Scientist: What is the target, and where does the minibinder sit?

Colleague: The target is MOB kinase activator-like 3, isoform X2. The site combines a loop bearing hydrophobic and charged side chains with helices that present lysine and arginine. All structures and binding effects here are computer predictions, not measurements.

Scientist: The target sequence is: MIGLLFMVYEIFSDNIKLFVDFFNRINLIYGTVSEYCDSASCPAMSGGARFEYLWADGEKYKKPTALPAPQYVALLMDWIEAQINNETVFPVSTDVPFPKTFVPLCRKILTRLFRVFVHVYIHHFDRIVAIGAEAHVNTCYKHFYYFVTEFDLINPKELEPLAEMTAKVCKDSVSPTQSTAPSSNQSR

The starting binder is: SREERRERARQAIEAFMARQGGRMVDYPDLDDPETLIAFLYFLSKKFDDVDLDSLSEDELIDLIVAN

Modelled complex:
């Protein structure tokens, strides 16, 4: 705990620009598909048929509330921007200590940002491919994934909706399943 | 003890979230009352008529453990 807190403090003190960059990149990625993400096509903030994300913010939405994906993402992005611009939480000077709630808040922000990746990859990937942005989106996701897993910033169970995509994007190792047998029709 | 109750709450949360199907709310954090309140509403409709905003962090944790 103390070692993780100190490490996160140093990283965010030196790399607040990286944290803001994740937010901006994910926001731009969603912007490229937002025309195709509306209340008719995406009546829930979902990750396929298995996953639906409910919004809660302790204000208008005290109870977890099902929202269409565009409304969920709009609320999410506004909420994150408000946190980032709050100097009580994100001090502009490295001499000001982060509040004890800083690490929990960072984990919450990153978990919610991950949900945008989930929705885009599962429901809008055909559009990403059509506009030629696949390599860019995969690179952004890879950097995000390595950051959050390196510092244990997202509960591993939250990563489940993209487990197959993560295996494709974040693994460069060649599988040792190559065989001299005729035709290989097996897939993993 | 307070530490024992917090640990039991963590275990109860993990057990519930492991069984949770496809509907997800923010994973609760014992140091974030907002996520505890949202989790309690998600956990059971019996809390829908309870003013969870009036409860302290320890009282919210007690409700989770009592689940």
């Amino acid at each position: 705990m103390i070692g993780l807190l100190f490490m996160v403090y140093e990283i965010f003190s030196d790399n607040i620009k990286l944290f803001v960059d994740f937010f901006n990149r994910i926001n731009l990625i969603y912007g490229t598909v937002s025309e195709y993400c509306d209340s008719a096509s995406c009546p829930a903030m979902s990750g396929g048929a298995r996953f639906e994300y409910l919004w809660a913010d302790g204000e208008k939405y005290k109870k977890p509330t099902a929202l269409p994906a565009p409304q969920y993402v709009a609320l999410l992005m506004d909420w994150i921007e408000a946190q980032i611009n709050n100097e009580t939480v994100f001090p502009v000077s490295t001499d000001v200590p982060f509040p004890k709630t800083f690490v929990p808040l960072c984990r919450k922000i990153l978990t919610r940002l991950f949900r945008v990746f989930v929705h885009v990859y599962i429901h809008h990937f055909d559009r990403i491919v059509a506009i030629g942005a696949e390599a860019h989106v995969n690179t952004c996701y890879k950097h995000f994934y390595y950051f959050v897993t390196e510092f244990d910033l997202i509960n591993p169970k939250e990563l489940e909706p993209l487990a197959e995509m993560t295996a494709k994007v974040c693994k460069d190792s060649v599988s040792p399943t190559q065989s001299t047998a005729p035709s290989s029709n097996q897939s993993r | 003890s307070r530490e024992e109750r917090r640990e039991r709450a963590r275990q109860a949360i993990e057990a519930f979230m492991a069984r949770q199907g496809g509907r997800m709310v923010d994973y609760p954090d014992l140091d974030d009352p907002e996520t505890l309140i949202a989790f309690l509403y998600f956990l059971s409709k019996k809390f829908d008529d309870v003013d969870l905003d009036s409860l302290s962090e320890d009282e919210l944790i007690d409700l989770i453990v009592a689940n």

How do they meet?

Colleague: Binder loop residues G22 and M24 form backbone hydrogen bonds with target E52, and M24 also with target L54. Binder D26 makes salt bridges to target R112 and R115. Each mutant is compared with the parent sequence, the best binder so far.

Scientist: What does D29->E + Y41->R + F42->M do to the binder?

Colleague: D29 rests on target P104, Y41 on target K62 and K63, and F42 on target L54. The mutant ranks far lower, with no reliable pose. Arginine may be repelled by the lysines, though any of the swaps could be responsible.

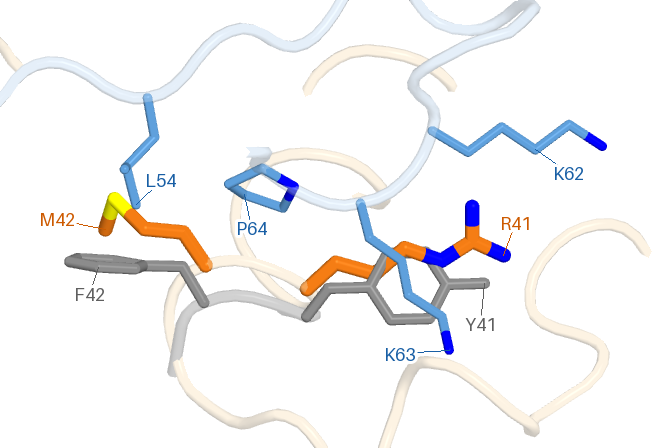
Y41->R and F42->M overlaid on the parent pose near target L54, K62, K63 and P64, with old side chains gray, new ones orange and target residues blue. Only one of the repeated predictions is pictured each time, with dashes for its possible hydrogen bonds; the description keeps to bonds found in a majority of the models.

Scientist: And G22->S?

Colleague: G22 pairs with the backbone of target E52. The swap is predicted to impair binding severely, and the binder's placement becomes uncertain. The contacts don't explain why.

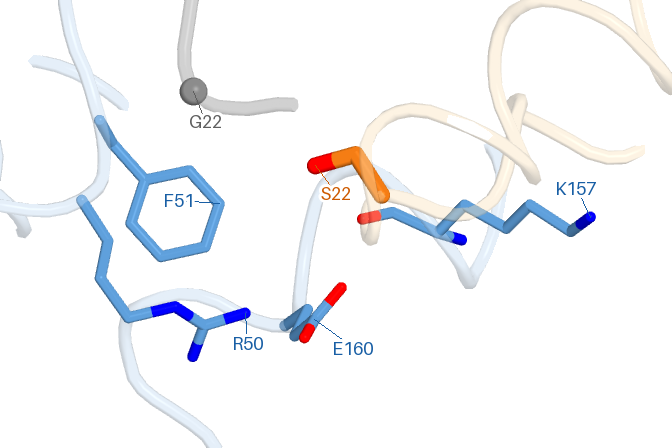
G22->S overlaid on the parent pose near target R50, F51, K157 and E160.

Scientist: What about M17->R?

Colleague: M17, in the binder's first helix, has no stable target contact. The mutant is much less likely to bind, by the model, and finds no clear pose. Perhaps the charge disturbs the binder's own packing.

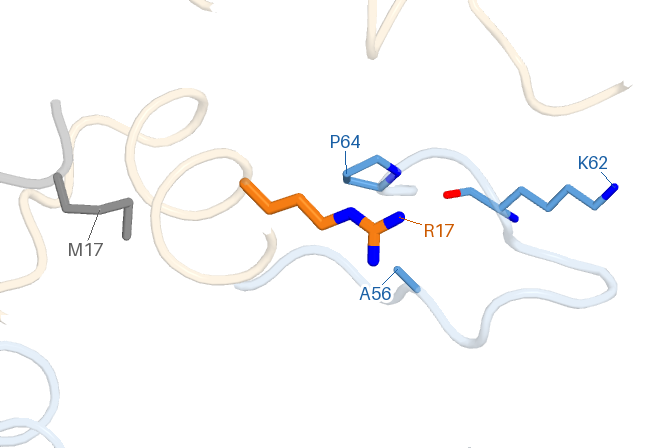
M17->R overlaid on the parent pose near target A56, K62 and P64.

Scientist: How does E14->L + Y27->F + D53->N fare?

Colleague: E14 grazes target N155 and K157, Y27 lies against target N155, and D53 forms a salt bridge with target K62. It ranks far lower, without a dependable pose. Losing the tyrosine hydroxyl or either negative charge could matter on this polar surface.

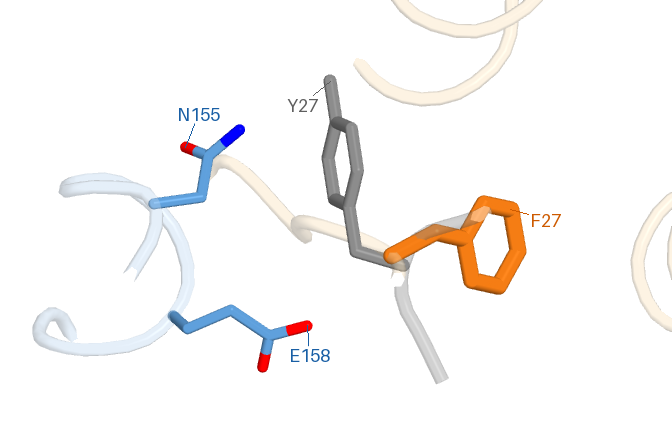
Y27->F overlaid on the parent pose near target N155 and E158.

Scientist: What about G22->S + T35->S + L43->M?

Colleague: G22 bonds to target E52. In the second helix, T35 touches target K108, while L43 has no steady partner on the target. This mutant ranks higher and becomes the parent sequence. S22 keeps the backbone bond and reaches target R50. Neither S35 nor M43 holds a target contact, and binder D32 and E34 lose their salt bridges to K108. Since G22->S alone ranks far lower, the benefit probably involves one or both helix swaps.

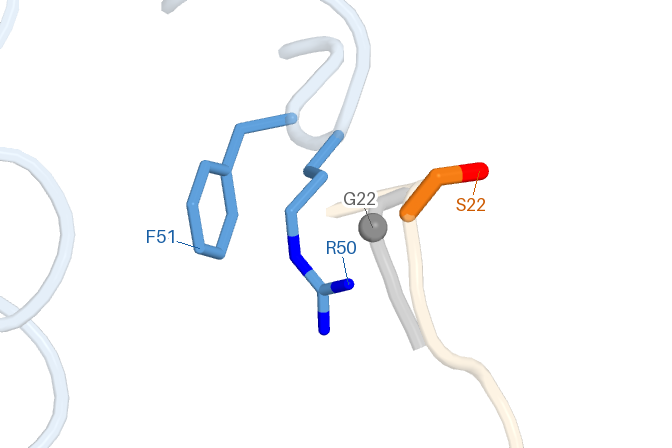
G22->S beside target R50 and F51.

Scientist: And D26->S?

Colleague: D26 lies against target K108 and pairs with target R112 and R115. The swap is predicted to impair binding greatly. Serine offers only a hydrogen bond to R115, and binder A38 leaves target P64, although binder Y27 gains contacts with target K157 and E158. The arginine pair seems to need a negative charge.

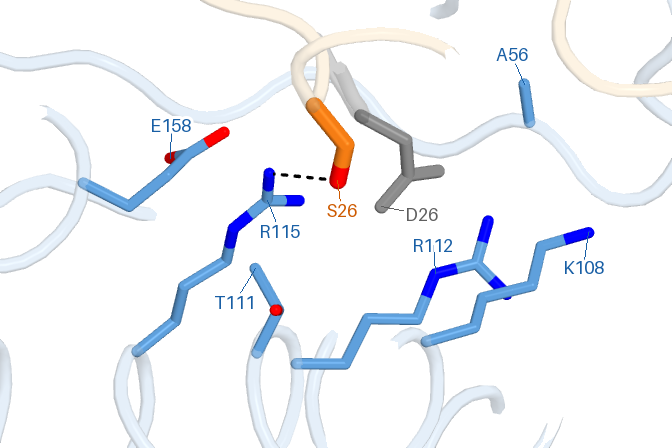
D26->S with target K108, T111, R112 and R115.

Scientist: What happens with R23->G + D32->V + D48->N?

Colleague: R23 pairs with target E52 and leans on target L54, D32 brushes target K108, and D48 has a salt bridge and backbone hydrogen bond to target K63. The mutant ranks far lower and has no settled pose. Lost charge pairs or a floppier loop might explain it.

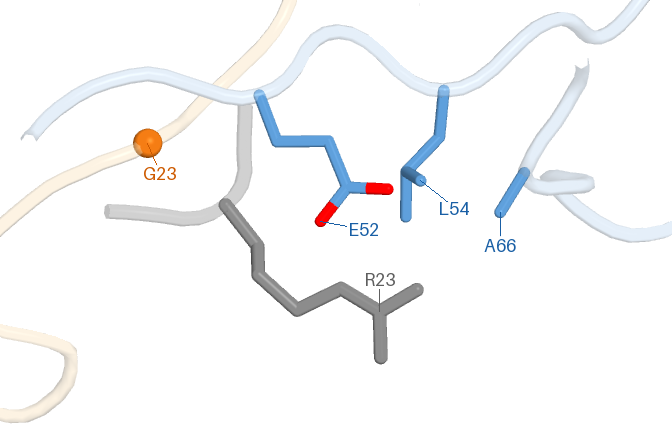
R23->G overlaid on the parent pose near target E52, L54 and A66.

Scientist: And E14->Q + D26->S?

Colleague: E14 has no steady contact here, while D26 holds target R112 and R115. By the model, this mutant is far less likely to bind. It docks differently, with S26 hydrogen bonding to target N24 and N27 and Q14 unengaged. That fits D26 anchoring the original pose.

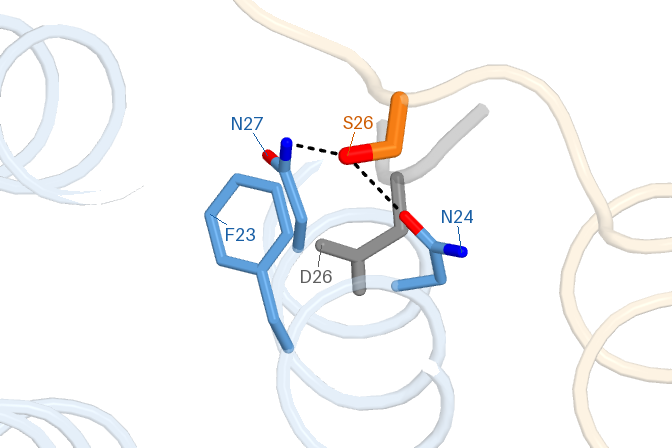
D26->S near target F23, N24 and N27, with the old binder overlaid on the new pose.

Scientist: What does S22->L + D53->S do?

Colleague: S22 contacts target R50 and E52, and D53 pairs with target K62. The mutant ranks much lower. Leucine keeps both of serine's contacts, but S53 lets go of K62. The missing salt bridge is a plausible cause, though neither swap is isolated.

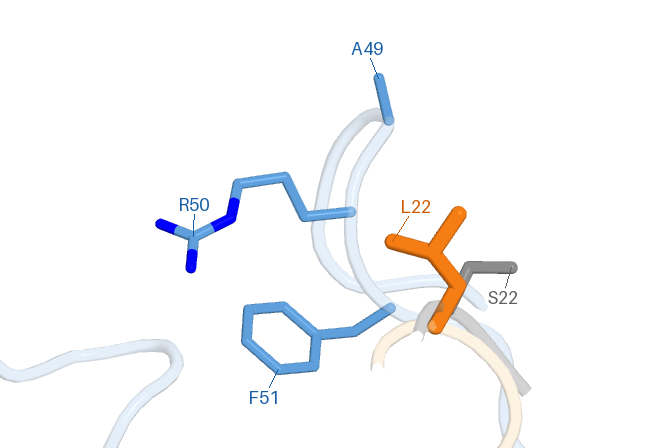
S22->L beside target A49, R50 and F51.

Scientist: How about A38->F?

Colleague: A38, in the second helix, sits against target P64. The swap is predicted to impair binding sharply, leaving no trustworthy pose. There is probably too little room for a ring.

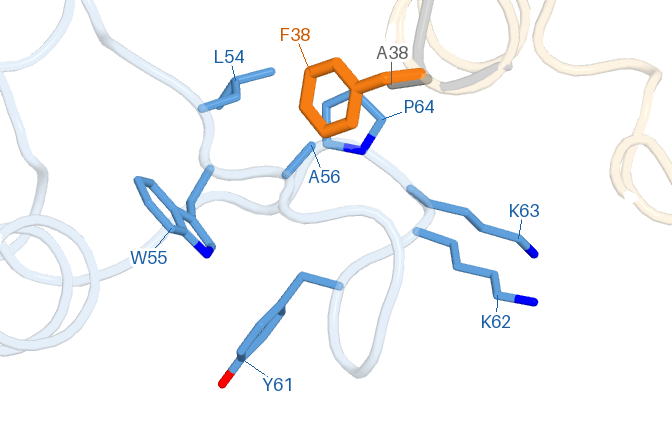
A38->F overlaid on the parent pose near target L54, W55, A56 and Y61 through P64.

Scientist: And E14->L + R23->Y + F42->M?

Colleague: E14 lacks a steady partner, R23 pairs with target E52, and both R23 and F42 touch target L54. This one ranks lower. L14 stays unengaged, Y23 rests on E52 without a salt bridge, and M42 only skims target P64. Binder Y27 gains contacts with target E158, and binder D32 pairs with target K108, apparently too little to offset the losses at E52 and L54.

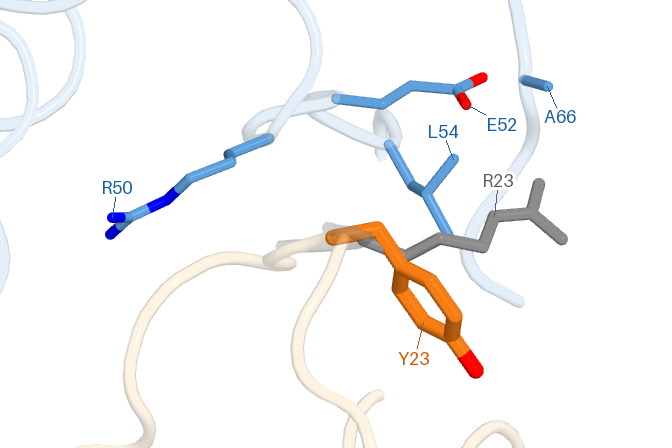
R23->Y with target R50, E52, L54 and A66.

Scientist: What about S22->G?

Colleague: S22 touches target R50 and bonds to the backbone of target E52. Restoring glycine is predicted to improve binding, so the parent sequence now carries just T35->S + L43->M. The backbone bond stays, while the R50 contact goes, as does binder R23's contact with target L54. Glycine may suit the loop's shape better, though the contacts alone don't explain the gain.

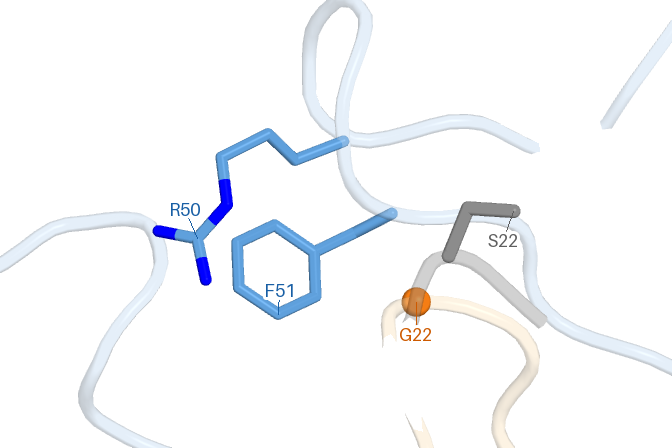
S22->G beside target R50 and F51.

Scientist: How does D29->Y + Y41->E + D48->N do?

Colleague: D29 touches target P104, while Y41 lies along target K63 and D48 pairs with that lysine. The mutant is far less likely to bind, by the model, with no convincing pose. Extra bulk near P104 or a weaker hold on K63 could be responsible.

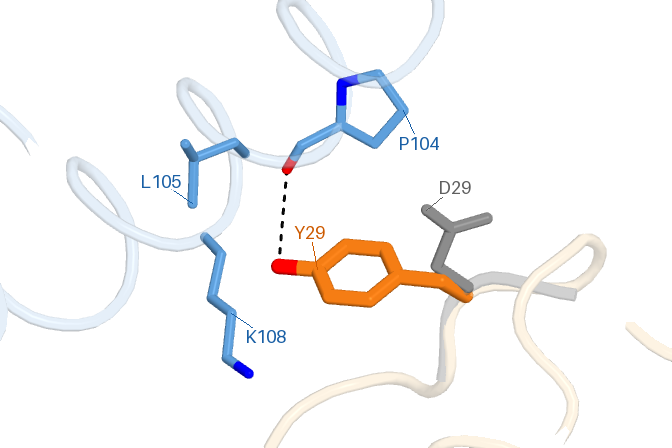
D29->Y with target P104, L105 and K108.

Scientist: And Q20->G + G22->N?

Colleague: Q20, in the first helix, grazes target K157, and G22 bonds to target E52. The mutant ranks about the same, so the parent sequence stays. G20 still grazes K157, and N22 keeps the bond while reaching target R50. Binder R23 regains target L54, but binder M24 and Y27 lose their packing against target E158 and N155, respectively. The changes may cancel out.

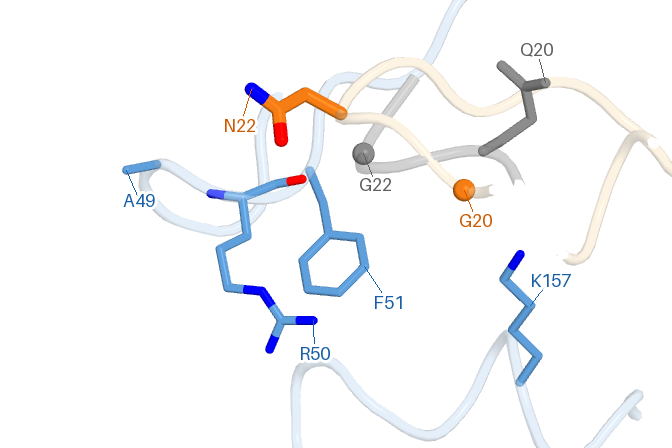
G22->N and Q20->G with target A49, R50, F51 and K157.

Scientist: What about G22->E + E34->A + Y41->R?

Colleague: G22 bonds to target E52, E34 touches target G58, and Y41 touches target K63. Together the swaps are predicted to impair binding heavily, and no clear pose emerges. Arginine beside a lysine is again a suspect, but so is glutamate near E52.

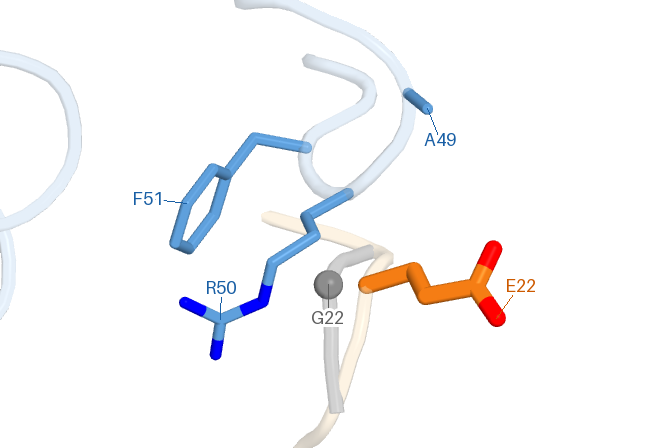
G22->E beside target A49, R50 and F51.

Scientist: And Q20->A + E34->S?

Colleague: Q20 brushes target K157, and E34 rests on target G58. This mutant is more likely to bind, by the model, and becomes the parent sequence. A20 has no stable contact, S34 hardly reaches G58, and binder Y27 now lies against target E158. Alanine may stabilize the helix, or shorter side chains may let the loop settle, but neither swap can be credited alone.

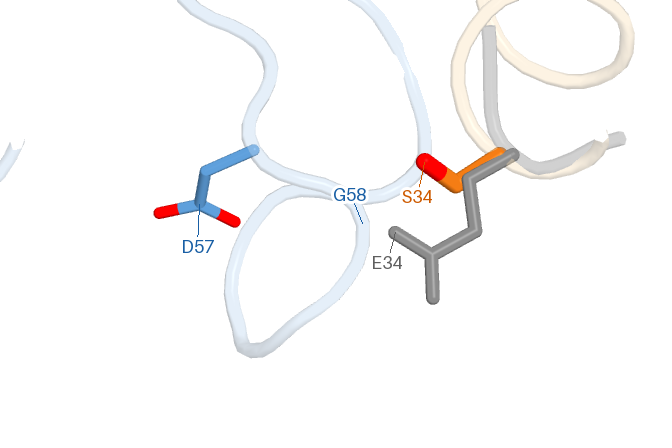
E34->S beside target D57 and G58.

Scientist: What does M24->L + D48->A do?

Colleague: M24 nestles against target F51, Y53 and E158, and D48 has a backbone hydrogen bond to target K63. The mutant ranks far lower. L24 keeps the backbone bonds to target E52 and L54 but packs only against Y53. A48 just brushes K63, and binder E14 loses a hydrogen bond to target N155. Branched leucine may lack methionine's reach, though the loss at K63 could also count.

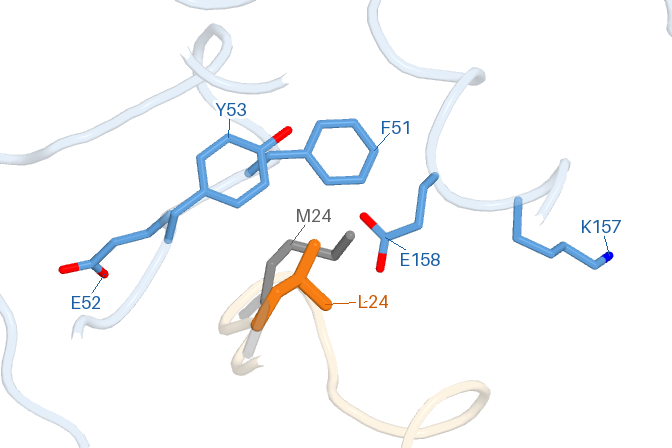
M24->L with target F51, E52, Y53, K157 and E158.

Scientist: Which design is best overall?

Colleague: The one carrying Q20->A + E34->S + T35->S + L43->M. It ranks far higher than the start, with a confidently predicted interface. Its sequence is: SREERRERARQAIEAFMARAGGRMVDYPDLDDPSSLIAFLYFMSKKFDDVDLDSLSEDELIDLIVAN

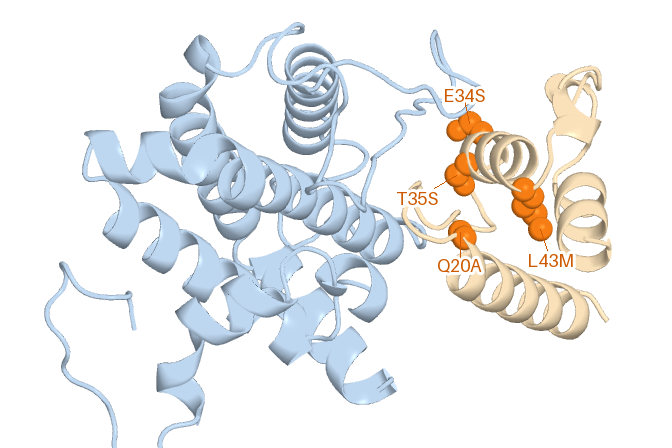
The final complex, with the target pale blue, the binder pale orange and side chains that differ from the start as orange spheres.

Scientist: So what does this target want from a binder?

Colleague: The predictions favor a loop whose backbone pairs with target E52 and L54 through binder positions 22 and 24. Glycine is preferred over serine at 22, although the outcome with serine depends on the rest of the binder. Methionine at 24 spans target F51, Y53 and E158, binder V25 covers target L54 and P64, and binder Y27 meets target N155 and E158. The clearest charge preference is for aspartate at 26, facing target R112 and R115.

Around that loop, they favor a small residue at binder position 38 against target P64. The best design also keeps aromatic Y41 and F42 on target K63 and L54, and acidic D48 and D53 by target K63 and K62, though that evidence comes from combined swaps. Small side chains suit binder positions 20, 34 and 35, alongside methionine at 43, and salt bridges to target K108 appear dispensable. The predictions argue against bulk at 38, arginine at 17, losing the charge at 26 and, less certainly, a charged residue at 41.